# Refining a minibinder against holo-[acyl-carrier-protein] synthase

The starting design is a 74-residue, three-helix minibinder that lays its second helix across a largely helical surface of its target, holo-[acyl-carrier-protein] synthase from Gammaproteobacteria. All structures here are computed models, and the outcomes are predicted from them rather than measured.

Target sequence: MAVIIGIGVDIVDVNRIARLLDRFGYRFLRKILVEREFKAELSERRLAAYLAKQFAAKEAVSKALGTGVRAGVGFRSIKVLRDPYGKPYVELSGQAAEQAEMLGARFIHISLSDERDFAIAYATASSMI

Starting binder: QDDDWYGYSPEEREERAEEFLEEHGDEAKEVLKKLKENGNDYSALTEKELSIQDEFIFVTLRSNNPEIIAMLNQ

Predicted complex (target, then binder):
């Protein structure tokens, strides 16, 4: 039996991410991702789509936890990883983990999708699976 | 560790963008120009210029302000 504590959704313009990557490169990427989230050897377009999904997922999770994410802050406390089958999952640290504990949100579930120009993420925070 | 967690409403994000443009818009344009011309060599920026650049990136990620978007596309 699952009790949903919060939900969040976010949609991200892949072209905006692509322009930021083109203009600012690795400095921009490191503002969003931690080392464990880096993917090797993606084309520029696939990297932009990947980063857009990661950004949308982190935003969606923050909304599900009821706080949102500020510029330069909080993105790294929400890790969006992939299992061996490619399924995305979330690890929380720092203040994100503390907020989840305070709310009784023991499980974070996410789903990600992208289409040419947009990435979308949906997140739930729940007390049970 | 070094992770922080805060949130902005959509309205707060757009207010932040307006404030940024008011306070730093011209300087941000100059920083963007420098970086474009020097191939993103951040070592050439002062501490103030780095701060302005970082804030521009975060404003751009979260705002649909047309001036911010125009600056990104230049």
């Amino acid at each position: 039996m699952a009790v949903i504590i919060g939900i969040g959704v976010d949609i991200v313009d892949v072209n905006r991410i692509a322009r930021l990557l083109d203009r600012f490169g690795y400095r921009f990427l490191r503002k969003i991702l931690v080392e464990r989230e880096f993917k090797a050897e993606l084309s520029e377009r696939r990297l932009a789509a990947y980063l857009a999904k990661q950004f949308a997922a982190k935003e969606a999770v923050s909304k599900a936890l009821g706080t949102g994410v500020r510029a330069g802050v909080g993105f790294r406390s929400i890790k969006v990883l992939r299992d061996p089958y490619g399924k995305p999952y979330v690890e929380l640290s720092g203040q994100a983990a503390e907020q989840a504990e305070m709310l009784g949100a023991r499980f974070i579930h996410i789903s990600l999708s992208d289409e040419r120009d947009f990435a979308i993420a949906y997140a739930t925070a729940s007390s049970m699976i | 560790q070094d992770d922080d967690w805060y949130g902005y409403s959509p309205e707060e994000r757009e207010e932040r963008a307006e404030e940024f443009l008011e306070e730093h818009g011209d300087e941000a344009k100059e920083v963007l120009k420098k970086l474009k011309e020097n191939g993103n060599d951040y070592s050439a920026l002062t501490e103030k210029e780095l701060s302005i650049q970082d804030e521009f990136i975060f404003v751009t990620l979260r705002s649909n302000n047309p001036e911010i978007i125009a600056m990104l596309n230049q």

On the binder's helix 2, Phe56, Ile57 and Leu61 cover a hydrophobic patch formed by target Leu20, Phe24, Phe28 and Phe55. Binder Asp54 forms salt bridges with target Arg27 and Lys31, and binder Arg62 with target Glu59. Each step makes one or more swaps in the incumbent, the best binder so far.

## Step 1

What does p.Asn73Gly do in helix 3?

The rank holds steady, and the incumbent stays. Binder Asn73 only grazes target Arg19 and Arg23, and glycine is similarly marginal beside Phe24 and Arg27, so there is probably little to lose. The pose shifts, taking binder Thr60 off target Leu20.

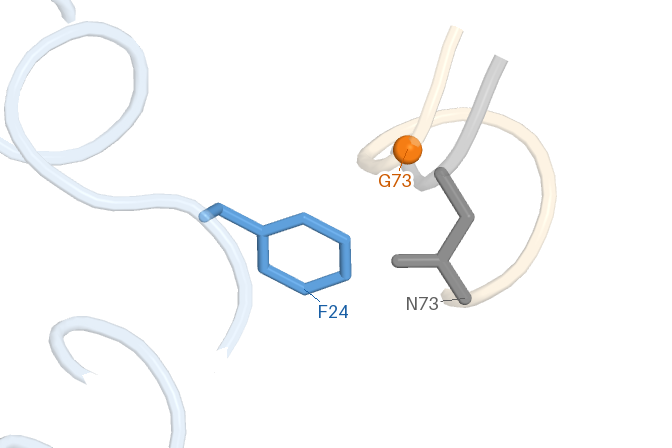
The p.Asn73Gly swap near target Phe24, with the old binder overlaid on the new pose, the old side chain gray, the new residue orange and the target blue. Throughout, dashed lines are the polar contacts of just the one model drawn; the description keeps to bonds found in a majority of the models.

## Step 2

How does a larger ring in helix 2, p.Phe58Trp, fare?

It ranks about level and is set aside. Binder Phe58 rests against target Lys31, Ala71, Gly72 and Phe75, whereas tryptophan, in a shifted pose, hydrogen-bonds to Glu59. One interaction may offset the other.

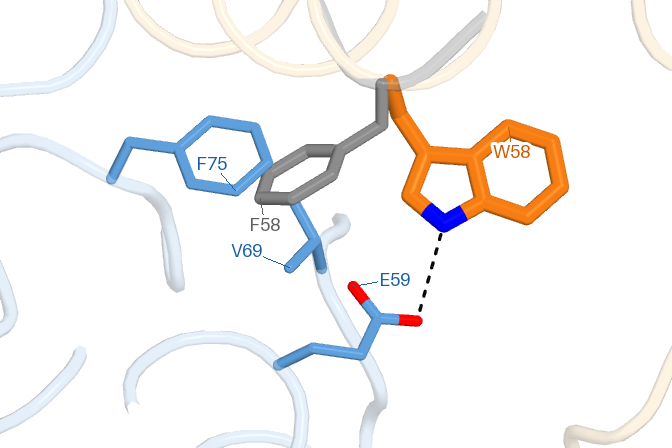
The p.Phe58Trp swap with target Glu59, Val69 and Phe75.

## Step 3

What follows from p.Leu61Lys in helix 2?

It is predicted to diminish binding. Binder Leu61 nestles among target Leu20, Phe28 and Phe55, while the lysine variant cannot be placed reliably. Burying a charge among these oily side chains is probably costly.

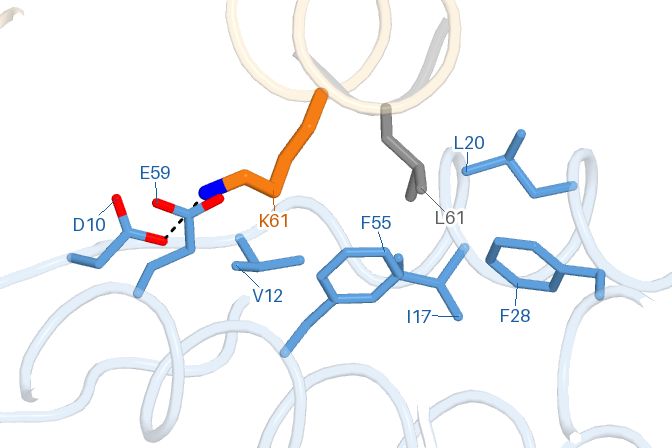
The p.Leu61Lys swap with target Leu20, Phe28 and Phe55.

## Step 4

What if p.Leu50Gln, p.Phe56Met and p.Arg62His in helix 2 accompany p.Leu72Tyr in helix 3?

The variant ranks lower, and its placement is uncertain. In the incumbent, Leu50 brushes target Arg27, Phe56 meets target Phe24, Arg62 pairs with target Glu59, and Leu72 lies against target Arg19 and Leu20. With so much disturbed, no single swap can be blamed.

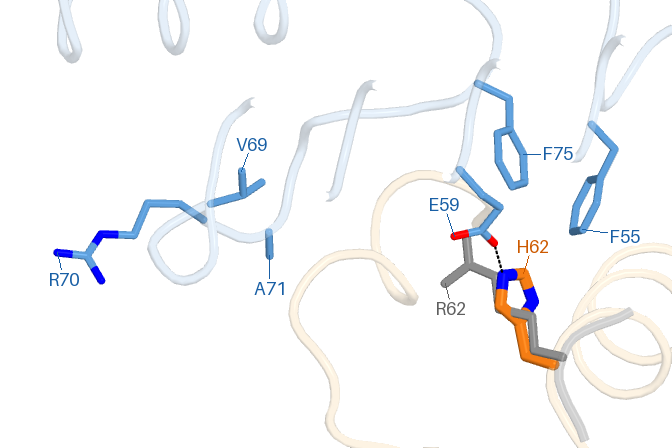
The p.Arg62His swap with target Phe55, Glu59 and Phe75.

## Step 5

What happens when p.Leu61Gly removes a helix 2 side chain?

Predicted binding diminishes, and no dependable pose emerges. Glycine cannot fill leucine's space among target Leu20, Phe28 and Phe55, and it may loosen the helix. Together with step 3, this suggests that hydrophobic filling matters here.

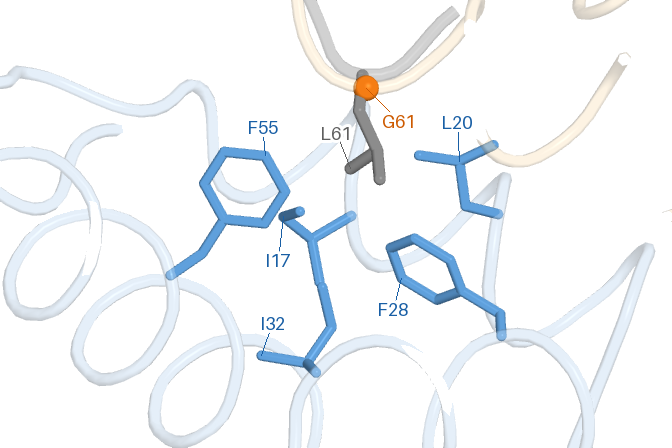
The p.Leu61Gly swap with target Ile17, Leu20, Phe28 and Phe55.

## Step 6

Does p.Leu32Val in helix 1 change the ranking?

Not appreciably, so leucine stays. Binder Leu32 reaches target Phe24, while the shorter valine merely skims Arg23. This contact seems dispensable.

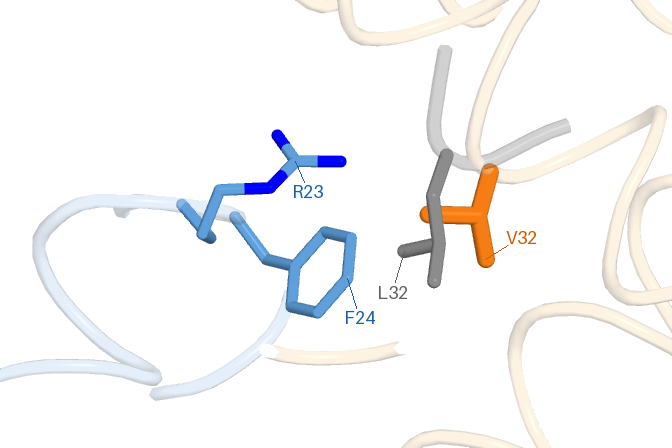
The p.Leu32Val swap with target Arg23 and Phe24.

## Step 7

How do p.Tyr42Val in a loop and p.Thr60Glu in helix 2 combine?

They leave the rank much as it is, and neither is kept. Valine gives up binder Tyr42's contact with target Arg27. Binder Glu60 retains threonine's contacts with target Arg16 and Leu20 and adds a salt bridge to that arginine. The pose shifts, bringing binder Leu35 against target Phe24. Gains and losses may cancel.

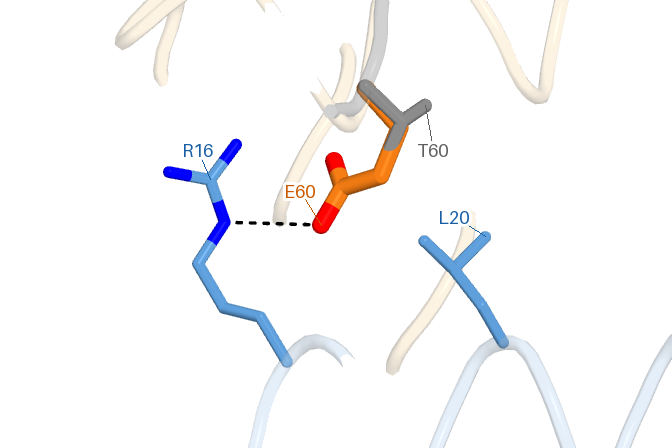
The p.Thr60Glu swap with target Arg16 and Leu20.

## Step 8

What comes of p.Phe58Met in helix 2?

It is predicted to boost binding, and the variant becomes the incumbent. Methionine keeps phenylalanine's contacts with target Lys31 and Phe75 but drops Ala71 and Gly72, while binder Asp4 approaches the like-charged target Glu59. A flexible side chain may fit more easily, but the contacts do not explain the gain.

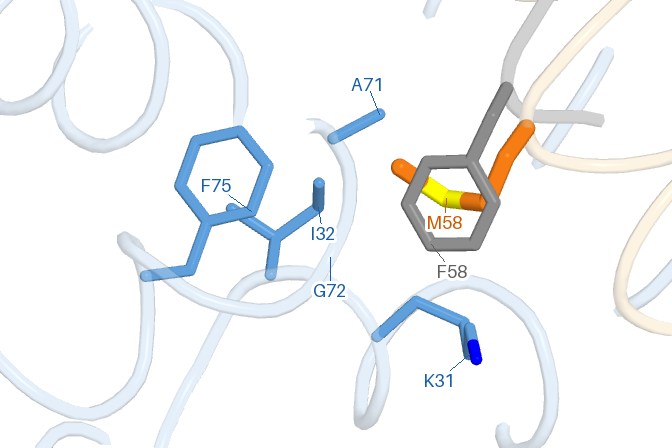
The p.Phe58Met swap with target Lys31, Ala71, Gly72 and Phe75.

## Step 9

Where do p.Leu32Lys, p.Tyr42Lys, p.Ile57Lys and p.Leu72Ala, spread across the binder, leave it?

It ranks far lower, without a trustworthy pose. Binder Leu32, Ile57 and Leu72 normally surround target Phe24, and Tyr42 leans on target Arg27. The swaps replace hydrophobic surface and bring positive charges toward an arginine-rich helix, a plausible joint cause.

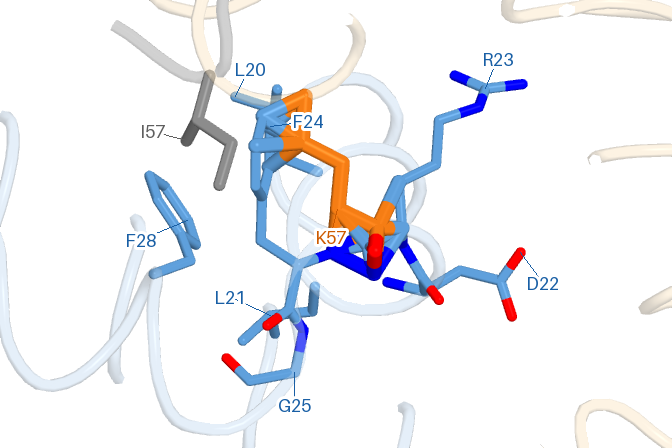
The p.Ile57Lys swap with target Leu20, Phe24 and Phe28.

## Step 10

What about p.Ile57Phe and p.Leu61Gly in helix 2, with p.Tyr42Asp and p.Gln74Met in loops?

Predicted binding diminishes sharply, and the binder's position is unresolved. Glycine at 61 is already unfavorable alone. Altering binder Ile57, which fits against target Phe24, Arg27 and Phe28, may add to the cost, though the loop swaps could too.

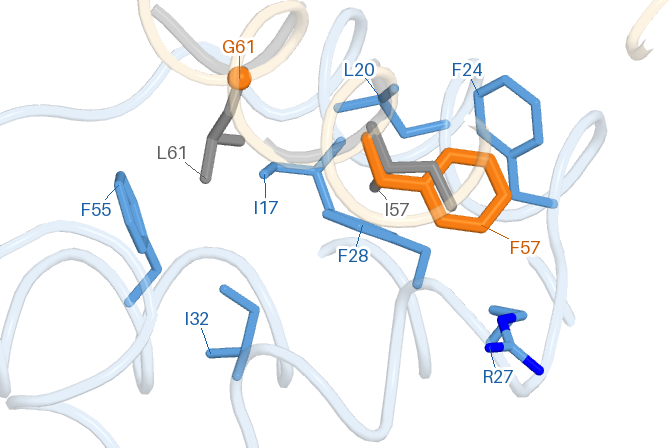
The p.Ile57Phe and p.Leu61Gly swaps, overlaid on the earlier pose, with target Leu20, Phe24, Phe28 and Phe55.

## Step 11

How does p.Asn73Tyr in helix 3 compare?

It roughly ties with the incumbent and is not retained. Where asparagine hardly reaches the target, tyrosine lies against target Arg23 and Phe24 and hydrogen-bonds to the arginine. Binder Asp54 and Arg62 also gain hydrogen bonds to the target's backbone. Extra contacts evidently need not raise the rank.

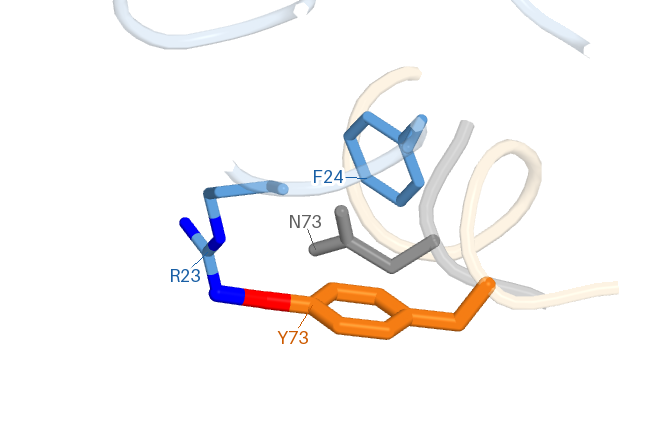
The p.Asn73Tyr swap with target Arg23 and Phe24.

## Step 12

What results from p.Trp5Thr and p.Tyr6Met in the opening loop, plus p.Ile57Asp and p.Leu61Trp in helix 2?

The design ranks far lower and has no reliable placement. In the incumbent, Trp5 touches target Lys63, while Ile57 and Leu61 share target Phe28. Aspartate probably suits that hydrophobic patch poorly and tryptophan may crowd it, but neither effect is isolated.

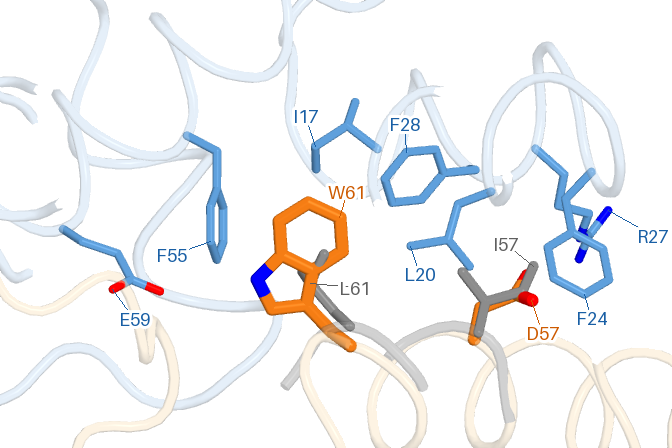
The p.Leu61Trp and p.Ile57Asp swaps, overlaid on the earlier pose, with target Leu20, Phe24, Phe28 and Phe55.

## Step 13

Do p.Leu50Met and p.Arg62Asn, both in helix 2, make a difference?

Predicted binding is essentially unchanged, so the incumbent stands. Binder Met50 engages target Arg27 more fully than leucine does, while Asn62 loses the salt bridge to target Glu59. In the shifted pose, binder Arg13 pairs with that glutamate instead, perhaps compensating.

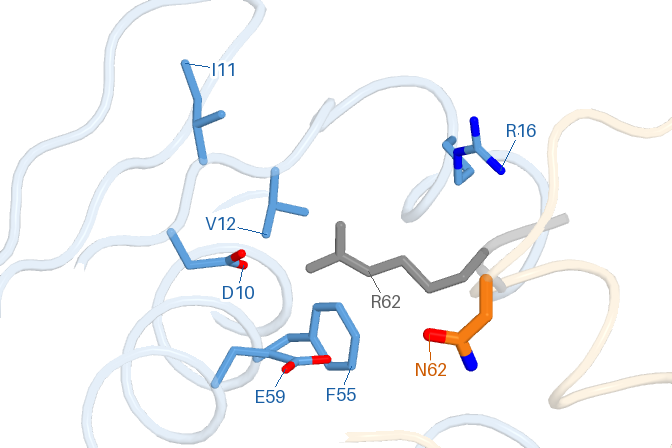
The p.Arg62Asn swap with target Asp10, Phe55 and Glu59.

## Step 14

What is the effect of p.Asp4Pro in the opening loop with p.Leu61Arg in helix 2?

The pair is predicted to diminish binding greatly, and the pose becomes uncertain. Proline cannot make binder Asp4's salt bridge to target Lys63, and arginine puts a charge where leucine meets target Leu20, Phe28 and Phe55. Step 3 makes arginine a likely contributor.

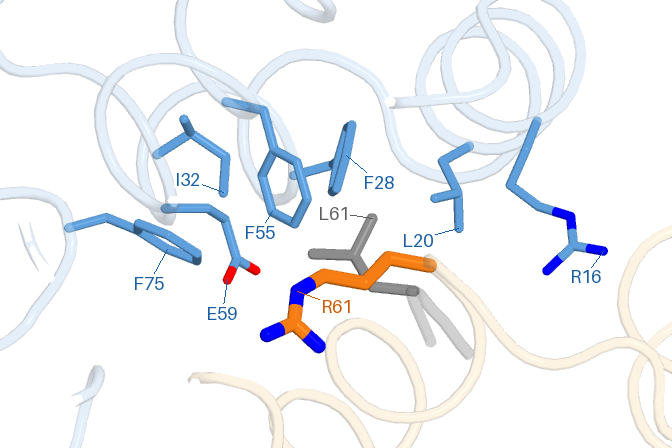
The p.Leu61Arg swap with target Leu20, Phe28 and Phe55.

## Step 15

How does the binder respond to p.Asp4Thr in the opening loop, p.Asp54Ser and p.Arg62Glu in helix 2, and p.Asn73His in helix 3?

It ranks lower. Binder positions 4, 54 and 62 lose their salt bridges to target Lys63, Arg27 and Glu59, respectively. As the pose shifts, binder Ser54 and His73 hydrogen-bond to target Lys31 and Arg19, and binder Arg13 picks up target Glu59, apparently without making up the loss.

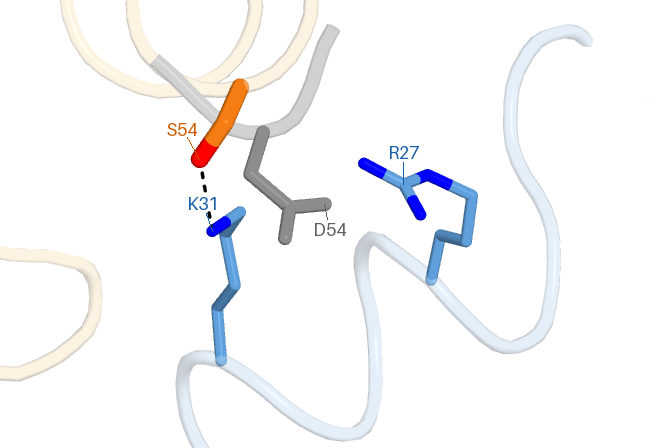
The p.Asp54Ser swap with target Arg27 and Lys31.

## Step 16

What do p.Leu35Tyr in helix 1 and p.Ile69Glu in helix 3 do together?

They are predicted to boost binding greatly, and both enter the incumbent. Neither old residue touches the target consistently. Binder Tyr35 now lies against target Arg23 and Phe24 and hydrogen-bonds to the arginine's backbone, while binder Glu69 forms a salt bridge with target Arg19.

Both seem well matched: tyrosine offers a ring and a hydroxyl where hydrophobic and polar groups meet, and glutamate complements a positive surface. The pose also shifts, letting binder Tyr42 hydrogen-bond to the backbone of target Phe24 and binder Arg13 pair with target Glu59. The credit cannot be divided between the swaps.

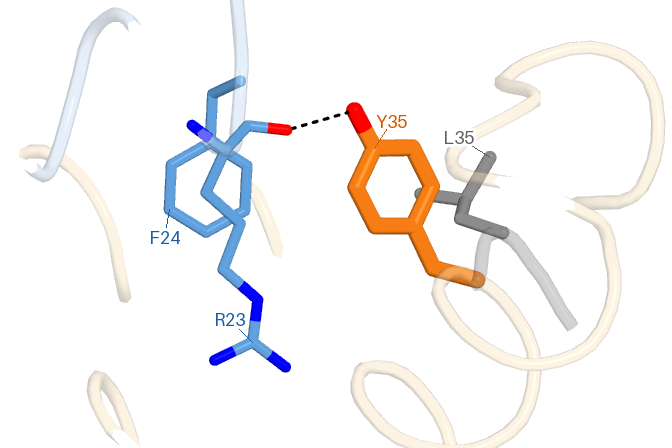
The p.Leu35Tyr swap with target Arg23 and Phe24.

## Step 17

Where does pairing p.Trp5Leu in the opening loop with p.Met58Tyr in helix 2 lead?

The variant ranks lower. Leucine loses binder Trp5's contact with target Thr67, and tyrosine keeps methionine's contact with target Lys31 but not Phe75. Either loss could matter.

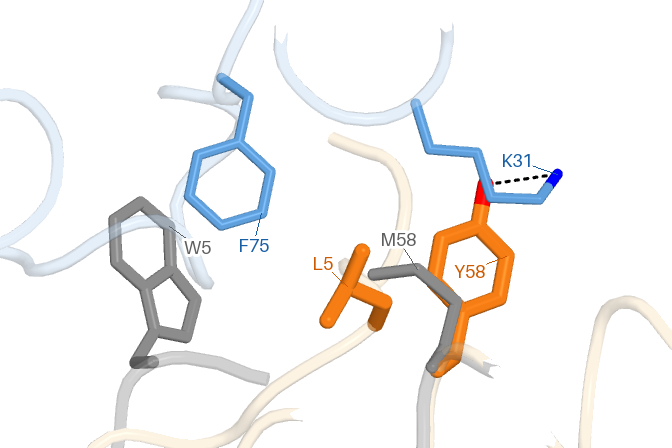
The p.Trp5Leu and p.Met58Tyr swaps with target Lys31 and Phe75.

## Step 18

How do p.Gly7Tyr and p.Arg13Met near one end of the chain fare with p.Leu72Phe and p.Gln74Ser near the other?

The combination ranks higher and becomes the incumbent. In the opening loop, binder Tyr7 reaches target Glu59, Ser62 and Phe75, where glycine has no lasting contact. In helix 3, binder Phe72 extends leucine's packing from target Arg19 to Leu20 and Arg23. Binder Met13 gives up the salt bridge to target Glu59, and Ser74 stays peripheral.

The pose shifts: binder Trp5 gains target Lys31 and a backbone hydrogen bond with target Phe75, while binder Met58 leaves both. Broader aromatic packing may explain the gain, though no swap is tested alone.

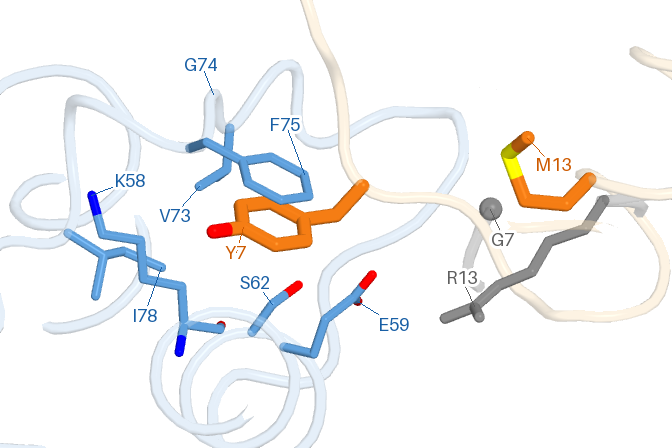
The p.Gly7Tyr and p.Arg13Met swaps with target Glu59, Ser62 and Phe75.

## Step 19

What happens with p.Thr60Tyr in helix 2, p.Phe72Val in helix 3, and p.Trp5Tyr and p.Ser74Gln in the end loops?

They are predicted to diminish binding. Binder Tyr5 loses tryptophan's hold on target Phe28, Lys31 and Phe75, and binder Val72 no longer covers target Leu20. Binder Tyr60 adds a hydrogen bond to target Arg19, but the lost packing plausibly outweighs it.

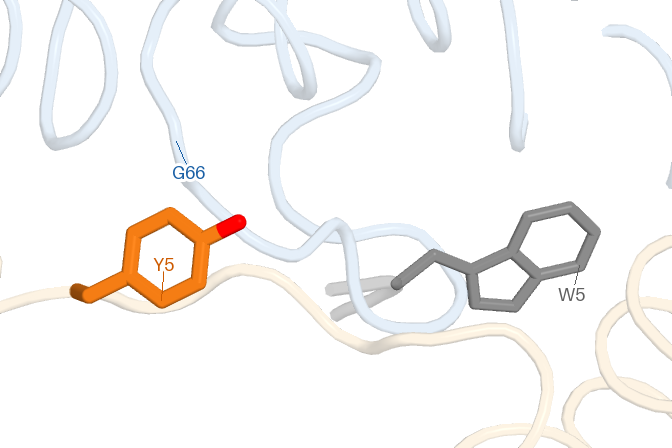
The p.Trp5Tyr swap with target Gly66.

## The resulting design and what the target wants

The best design comes from step 18 and ranks far higher than the start. It carries p.Gly7Tyr, p.Arg13Met, p.Leu35Tyr, p.Phe58Met, p.Ile69Glu, p.Leu72Phe and p.Gln74Ser, and its interface is modeled with confidence.

Final binder: QDDDWYYYSPEEMEERAEEFLEEHGDEAKEVLKKYKENGNDYSALTEKELSIQDEFIMVTLRSNNPEIEAMFNS

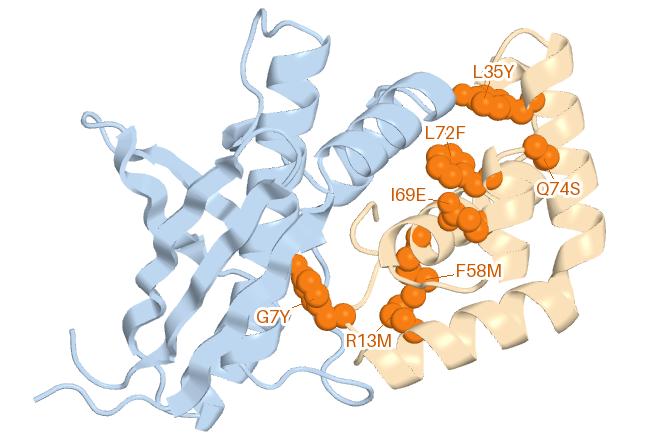
The final complex, with the target pale blue, the binder pale orange and side chains that differ from the start as orange spheres.

The predictions favor a hydrophobic center, with binder Leu61 among target Ile17, Leu20, Phe28 and Phe55, and binder Phe56 and Ile57 against target Phe24. The evidence is clearest for leucine at 61, since positions 56 and 57 change only alongside others.

Around that center, they favor aromatic side chains: binder Trp5 and Tyr7 by target Phe75, binder Tyr35 by target Phe24, and binder Phe72 by target Leu20. They also favor acids facing positive residues, with binder Asp54 at target Arg27 and Lys31, and binder Glu69 at target Arg16, its partner in the final model. Support for these comes from combined swaps. Methionine at binder position 58 helps on its own, although its contacts later fade, while positions 32 and 73 tolerate the single swaps tried.

The predictions disfavor charge or glycine in the hydrophobic center, shrinking binder Trp5 and Phe72 together, and removing several salt bridges at once.